Biochemist: The target is the germination protease from Aureimonas: MSRYRIETGTVEGQDWVPGPFHDAINALNDHDAVQAVRETLSQSGFADGWGDHARVLDPERREIARVPLDRSFWEH

The starting binder is an antibody Fv: VH: QVQLVQSGAEVKKPGASVKVSCKASGYTFTKDFINWMRQAPGQGLEWMGWIFTSSYATTYADKFQGRVTFTLDTSISTAYMELSRLRSDDTAVYYCARMVREPRILQDYWGQGTLVTVSS VL: DVVMTQSPLSLPVTLGQPASISCRSSQSLLHSDGNTPLHWYLQKPGQSPQLLIYLASNRASGVPDRFSGSGSGTDFTLKISRVEAEDVGVYYCMQTWQFRRTFGQGTKLEIK

The two are predicted to dock like this:
């Protein structure tokens, strides 16, 4: 098990502006962490104050996934 | 019908570990979250964390980080909670639950609870 | 973590009278779609907790219409229009705004 981080924020040009939400997930690998984050966002949604994207960071704090916080993206 | 059935009561000494099982039936045991809570005698509910049933990904409450481990045996639709280095203040009823999540789950399903008593 | 604070912690009521329980979050729980991931539970004596209200105001399956939830942002209220003997127990609010869940301390409702 490795510790992955979830952060929300706003993309401004090439910069990441951190939002107020952050959390952690323990997972066996990158795929499992990202799957759990995607499923949580799909089921629970997100708050206006979180920013315009969520990202998943690996244990070395490298970004391994980024998803838009946009209702049309998550609503099918 | 959806049902969560937990293992029976346990008596442990300080410093030991306990492992509580939670067997699910009546629904597909994937793409879901099993939450673990506890309740000390006369006290309120306390969330311990959850496990995602498709990937074993977990989130633990900060209080339990480093002492609690959630696992699965998906072949028998069973989740497990193991709490180590037990102290007397870990005496509680432990619950597993499939909790409501917008918009997919309209009902909660809780196990019956497992009393764990830690005494010298 | 989002901290949930309930009041009162003890609520003696007379049968047939209304009851009101307050829950406050340490930060806004409002979603962009207008939903509020704030839920109410009842734990009757000797039983597992049961869901009463989800997303601040929706009654769970089988919950009588004398139970209602309201509020948004940081302030939430559970109301019972006419308390019955079967309503005795401990009421909890709980948030799912973040991945972590947190419960309020509980409000013990009892008949006086």
């Amino acid at each position: 098990m490795s510790r992955y981080r979830i952060e929300t924020g706003t993309v401004e040009g090439q910069d990441w502006v951190p939002g107020p939400f952050h959390d952690a997930i323990n997972a066996l690998n990158d795929h499992d962490a990202v799957q759990a984050v995607r499923e949580t966002l799909s089921q629970s949604g997100f708050a206006d104050g979180w920013g315009d994207h969520a990202r998943v960071l690996d244990p070395e704090r490298r970004e391994i996934a980024r998803v838009p916080l946009d209702r049309s993206f998550w609503e099918h | 019908q959806v049902q969560l059935v937990q293992s029976g009561a346990e008596v442990k000494k300080p410093g030991a570990s306990v492992k509580v099982s939670c067997k699910a039936s009546g629904y597909t045991f994937t793409k879901d979250f099993i939450n673990w809570m506890r309740q000390a005698p006369g006290q309120g509910l306390e969330w311990m964390g959850w496990i995602f049933t498709s990937s074993y990904a977990t989130t633990y409450a900060d209080k339990f980080q480093g002492r609690v481990t959630f696992t699965l045996d998906t072949s028998i639709s069973t989740a497990y909670m193991e709490l180590s280095r037990l102290r007397s203040d870990d005496t509680a009823v432990y619950y597993c639950a499939r909790m409501v999540r917008e918009p997919r789950i309209l009902q909660d399903y809780w196990g019956q609870g497992t009393l764990v008593t830690v005494s010298s | 973590d989002v901290v949930m604070t309930q009041s009162p912690l003890s609520l003696p009521v007379t049968l047939g009278q209304p009851a009101s329980i307050s829950c406050r979050s340490s930060q806004s729980l409002l979603h962009s779609d207008g939903n509020t991931p704030l839920h109410w539970y009842l734990q009757k004596p000797g039983q597992s907790p049961q869901l009463l209200i989800y997303l601040a105001s929706n009654r769970a399956s089988g919950v009588p219409d004398r139970f209602s939830g309201s509020g948004s942002g940081t302030d939430f209220t559970l109301k019972i229009s006419r308390v019955e003997a079967e309503d005795v127990g401990v009421y909890y609010c709980m948030q799912t705004w973040q991945f972590r869940r947190t419960f309020g301390q509980g409000t013990k409702l009892e008949i006086k």

Where do they meet?

Structural biologist: Both the complexes and the binding outcomes are computed, not measured. Numbering runs sequentially along each chain. The heavy chain lies against the target helix spanning Asp32 to Ser44 and a strand around Asn26. The light chain covers the target's Phe21, Asp23 and the loop from Gly45 to Trp50.

Biochemist: What happens with heavy A57N/light R100H?

Structural biologist: That design is predicted to bind far worse. Originally, heavy Ala57 in CDR-H2 grazes the target's strand and helix, while light Arg100 in CDR-L3 forms a salt bridge with target Asp23. The variant has no reliable pose. Crowding by asparagine or loss of the charge pair could be responsible, but the swaps cannot be separated. Neither is kept.

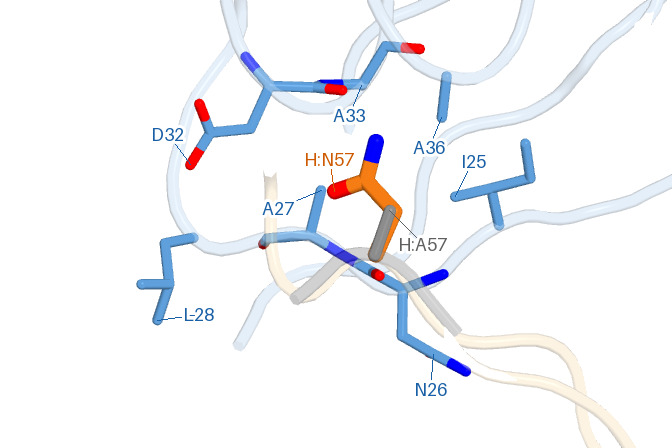
Heavy A57N laid onto the earlier pose, with the old side chain gray, the new one orange, and target residues including Ile25, Asn26 and Asp32 blue. Dashes in these pictures mark polar contacts in a single prediction; the text counts only contacts that most of the models share.

Biochemist: And heavy F33H/light F99A?

Structural biologist: The pair is predicted to be harmless, without benefit. In CDR-H1, heavy His33 hydrogen-bonds to target Gln43 but gives up phenylalanine's packing against Glu39 and Thr40. In CDR-L3, light Ala99 retains target Phe21 and loses Ile6, Asp23 and Thr40. The pose shifts and new contacts form elsewhere, perhaps compensating. The starting sequence remains the working design.

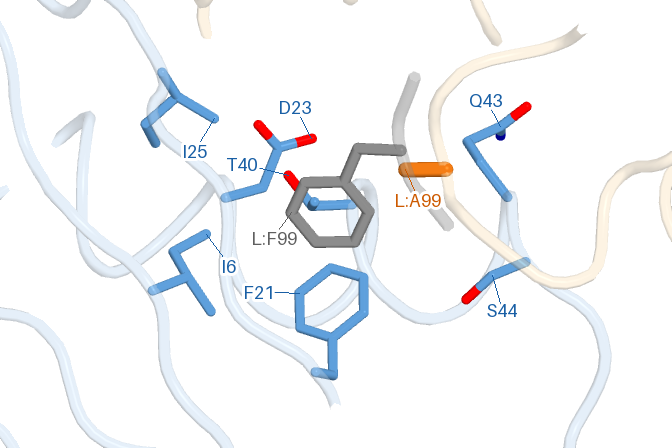
Light F99A with target residues including Ile6, Phe21, Asp23 and Thr40.

Biochemist: How does light S32T fare?

Structural biologist: The calculation disfavors it, so it is dropped. Light Ser32 in CDR-L1 shares a backbone hydrogen bond with target Phe46. Threonine's branched side chain may fit poorly so near that loop, though the variant's placement is too uncertain to tell.

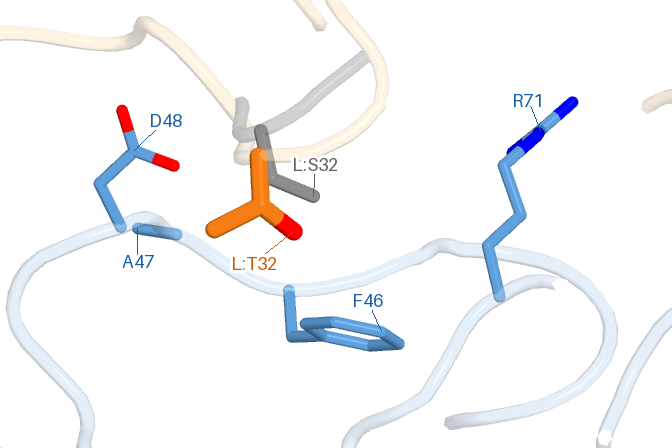
Light S32T with target Phe46, Ala47, Asp48 and Arg71.

Biochemist: What about heavy S55M?

Structural biologist: It is about level by the score and is not kept. Serine at this CDR-H2 position rests against target Asp32, and methionine also reaches Gln35. Among other changes, heavy Phe52 loses its own contact with Gln35, so the gains and losses may cancel.

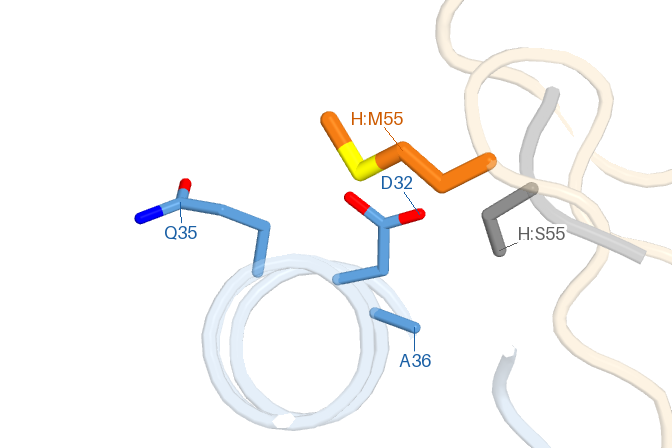
Heavy S55M with target Asp32, Gln35 and Ala36.

Biochemist: What does heavy T58H do?

Structural biologist: Predicted binding stays about the same. Both residues hydrogen-bond to target Asn26, including a backbone-to-backbone bond, and histidine adds packing against Met1 and Asn26. The backbone pairing, which either residue can supply, may be what matters in this part of CDR-H2. Threonine stays.

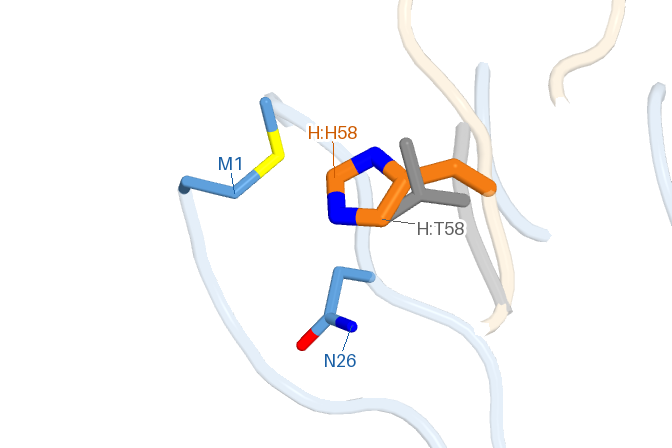
Heavy T58H with target Met1 and Asn26.

Biochemist: And heavy F52L, in the same loop?

Structural biologist: This swap is predicted to be helpful and enters the working design. Phenylalanine lies against Gln35, Ala36 and Glu39 on the target helix, and leucine keeps Ala36 and Glu39. Heavy Ser54 gains a hydrogen bond to target Glu39, while heavy Arg101 loses one to Ser44. A smaller hydrophobic side chain may let the loop settle more comfortably on the helix.

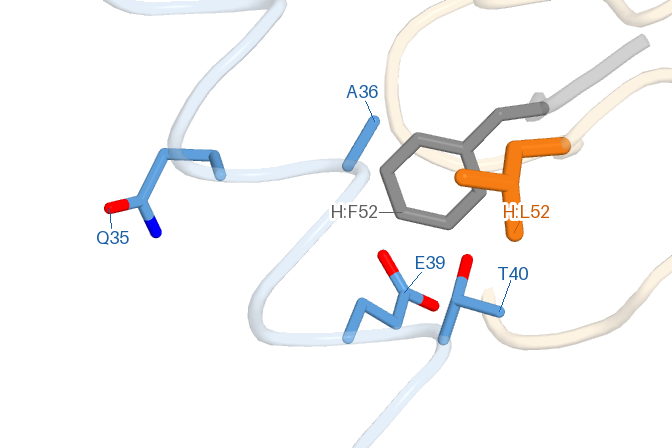
Heavy F52L with target Gln35, Ala36, Glu39 and Thr40.

Biochemist: How does light W97S compare with that?

Structural biologist: It is superior by the score and is carried forward. The CDR-L3 tryptophan packs against target Ala47 and Trp50, whereas serine only brushes Trp50. Light Gln98 now rests on Trp50, so removing bulk may make room for a neighbor. However, contacts disappear elsewhere, including the heavy Ser54 hydrogen bond, so the explanation is incomplete.

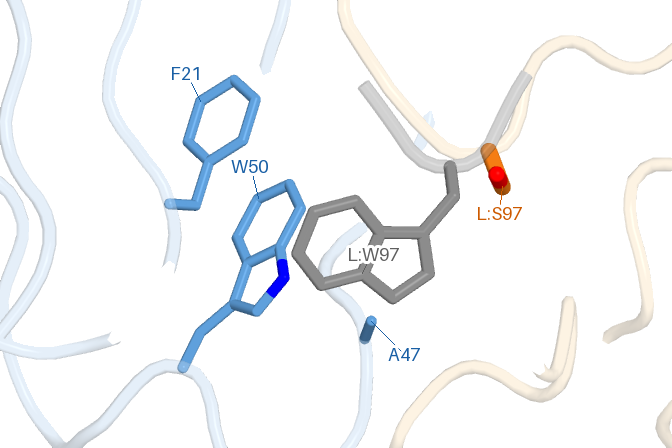
Light W97S with target Phe21, Ala47 and Trp50.

Biochemist: What comes of light L30W?

Structural biologist: It is predicted to bind worse, so leucine stays. In CDR-L1, leucine only skims target Ala47 and Asp48, while tryptophan presses against Asp48. A large ring might hinder that carboxylate's access to water. Heavy Trp50 also loses target Ile25, although heavy Ser54 regains its bond to Glu39, leaving no clear cause.

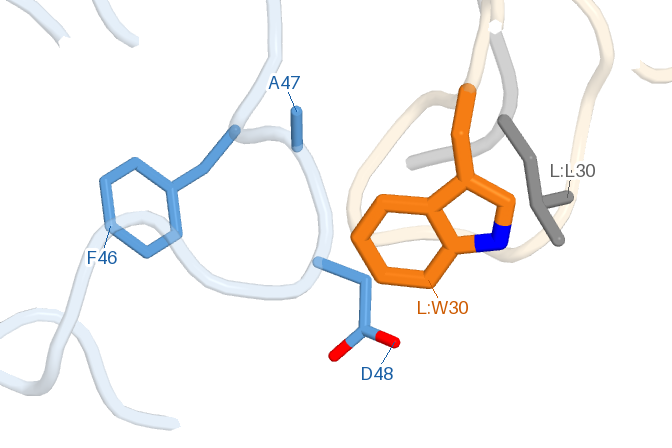
Light L30W with target Phe46, Ala47 and Asp48.

Biochemist: And heavy R101L, in CDR-H3?

Structural biologist: The calculation favors it, and it joins the working design. By this stage the arginine simply packs against target Gln43, which leucine hardly reaches. Heavy Ser54 recovers its bond to target Glu39 and heavy Trp50 loses Ile25, but both also happen with light L30W, so they cannot alone explain the gain. Perhaps it helps to remove a charge that lacks a partner.

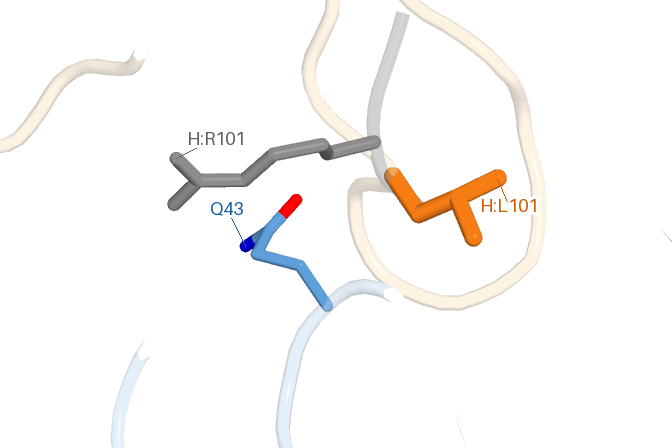
Heavy R101L with target Gln43.

Biochemist: What is the result for heavy S55D?

Structural biologist: It is predicted to be very harmful and is discarded. Serine sits against target Asp32, and the aspartate variant has no dependable pose. With target Glu39 also nearby, charge repulsion is a plausible reason, especially since the larger but uncharged methionine is tolerated here.

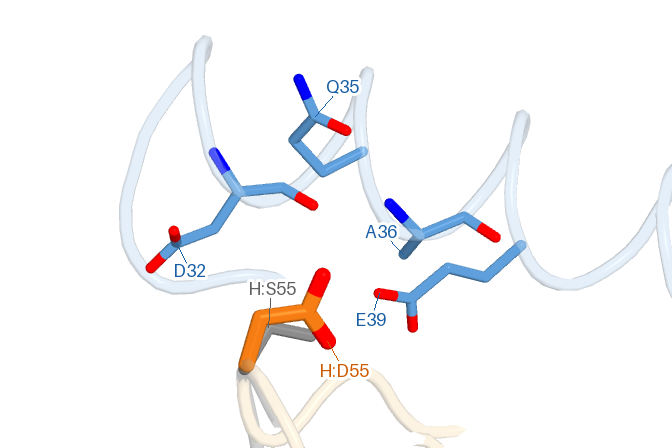
Heavy S55D laid onto the earlier pose, with target Asp32, Gln35, Ala36 and Glu39.

Biochemist: How about heavy V100Y?

Structural biologist: The calculation has no real preference, so valine stays. This CDR-H3 valine makes only glancing contact with target Gln43. Tyrosine packs against it and hydrogen-bonds to Glu39. Such a bond may merely replace one to water, so extra contacts need not improve a design.

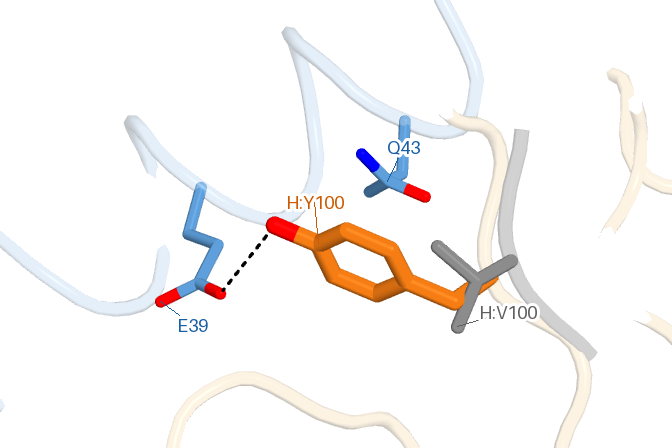
Heavy V100Y with target Glu39 and Gln43.

Biochemist: What happens with light S32N?

Structural biologist: It is predicted to be harmless, with no gain to carry forward. Asparagine preserves the backbone pairing and packing with target Phe46. It loses serine's additional hydrogen bond to that backbone, while its own backbone bonds to target Asp48. Set beside threonine, this suggests that branching near the backbone matters more than size.

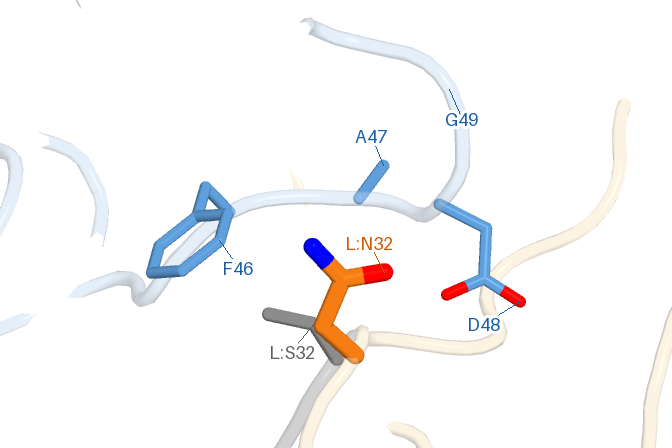
Light S32N with target Phe46, Ala47, Asp48 and Gly49.

Biochemist: And heavy F33V?

Structural biologist: That design is predicted to bind about as well. Valine keeps phenylalanine's contact with target Gln43 but loses Thr40. Heavy Trp50 picks up Thr40, and the light chain gains hydrogen bonds to target Ser44 and Asp48, which may make up the difference. The working design keeps phenylalanine.

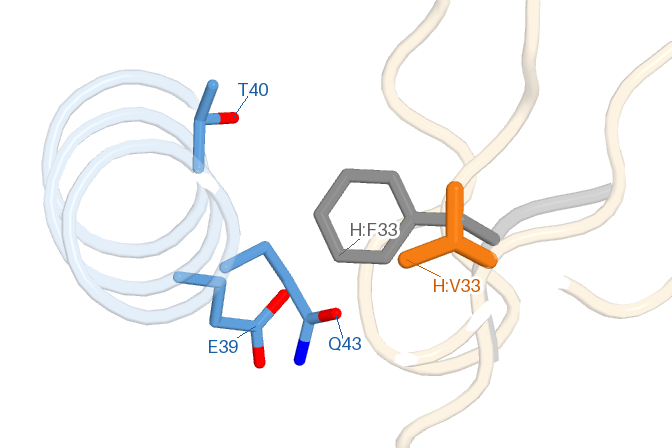
Heavy F33V with target Glu39, Thr40 and Gln43.

Biochemist: What does R101H do in the light chain?

Structural biologist: It is neither superior nor inferior by the score and is not adopted. This CDR-L3 arginine just grazes target Ser44, and histidine makes no lasting contact, so there seems little to lose or gain.

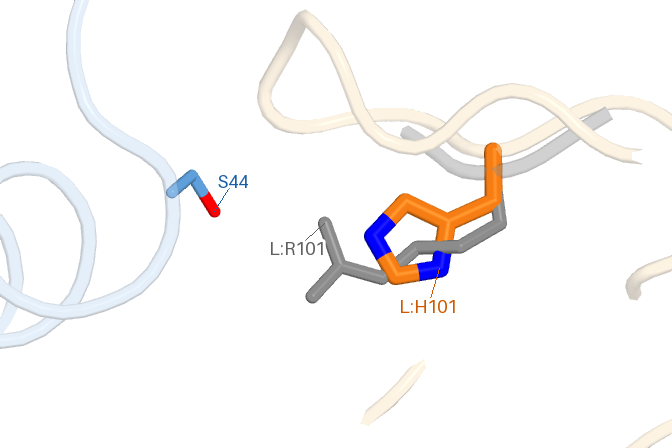
Light R101H with target Ser44.

Biochemist: And light F99D, in that same loop?

Structural biologist: The swap is predicted to be harmful, so phenylalanine stays. Its ring covers a largely hydrophobic patch of target Ile6, Phe21, Thr40 and Leu41. Aspartate retains only Thr40 from that patch and brings a negative charge beside target Asp23. Since alanine is tolerated in the earlier paired swap, the charge may matter more than the missing ring.

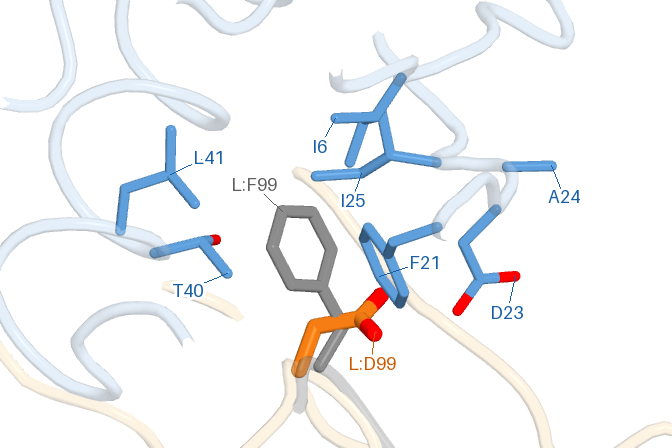
Light F99D with target residues including Ile6, Phe21, Asp23 and Leu41.

Biochemist: How does heavy L52W fare?

Structural biologist: It is inferior by the score, and leucine is retained. In the working design leucine packs against target Ala36, and tryptophan touches Glu39 as well. Both aromatic residues tried here trail leucine, which suggests that this face of the helix suits a more compact side chain.

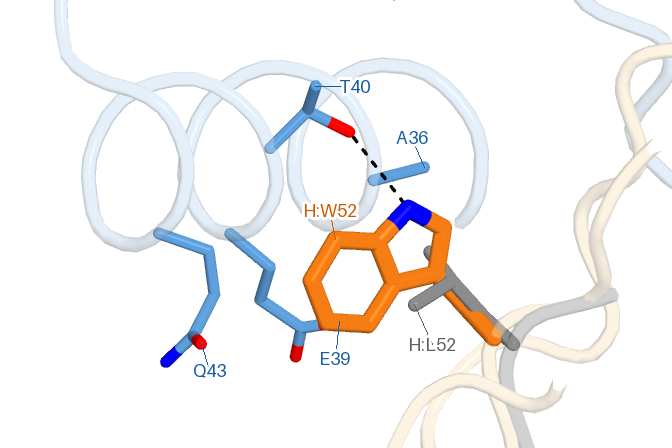
Heavy L52W with target Ala36, Glu39, Thr40 and Gln43.

Biochemist: What about heavy S55V/light P37R?

Structural biologist: Together they are predicted to bind better, and both are kept. Heavy Val55 extends serine's contact with target Asp32 to Gln35 and Ala36. In CDR-L1, light Pro37 has no stable contact, whereas arginine hydrogen-bonds to the backbone of target Gln43 and Ser44, at the end of the helix, where free carbonyls generally suit a positive donor. Heavy Trp50 and Tyr56 also gain packing. Neither swap is tested alone, so the credit belongs to the pair.

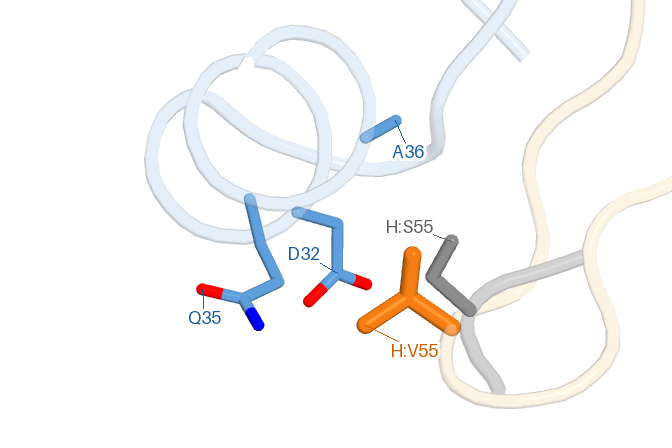
Heavy S55V with target Asp32, Gln35 and Ala36.

Biochemist: Which design is best overall?

Structural biologist: The one carrying heavy F52L/S55V/R101L and light P37R/W97S. It is predicted to bind far better than the start, and its interface is modeled with confidence. Its sequence is: VH: QVQLVQSGAEVKKPGASVKVSCKASGYTFTKDFINWMRQAPGQGLEWMGWILTSVYATTYADKFQGRVTFTLDTSISTAYMELSRLRSDDTAVYYCARMVLEPRILQDYWGQGTLVTVSS VL: DVVMTQSPLSLPVTLGQPASISCRSSQSLLHSDGNTRLHWYLQKPGQSPQLLIYLASNRASGVPDRFSGSGSGTDFTLKISRVEAEDVGVYYCMQTSQFRRTFGQGTKLEIK

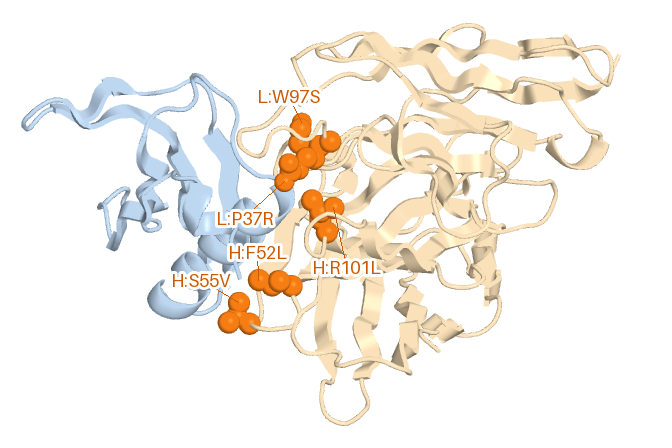
The whole final complex, with the target pale blue, the binder pale orange and the side chains that differ from the start as orange spheres.

Biochemist: So what does this target want from a binder?

Structural biologist: Along the target helix, the predictions favor compact hydrophobic side chains: leucine at heavy 52 and leucine over arginine at heavy 101, with heavy Ser54 bonding to Glu39. They also favor valine at heavy 55 together with arginine at light 37.

Backbone hydrogen bonds join heavy Thr58 to target Asn26 and light Ser32 to target Phe46, and both positions accept a replacement that preserves them. Light His31 lies along the target loop, and a small serine is preferred to tryptophan at light 97, near target Trp50. Light Phe99 covers the hydrophobic patch around target Phe21, while light Arg100 pairs with Asp23.

The predictions argue against aspartate at heavy 55 or light 99, both close to target acids, against tryptophan at heavy 52 or light 30, and against threonine at light 32. They also strongly disfavor heavy A57N/light R100H as a pair. Overall, they appear to reward matching size and charge more than simply adding contacts.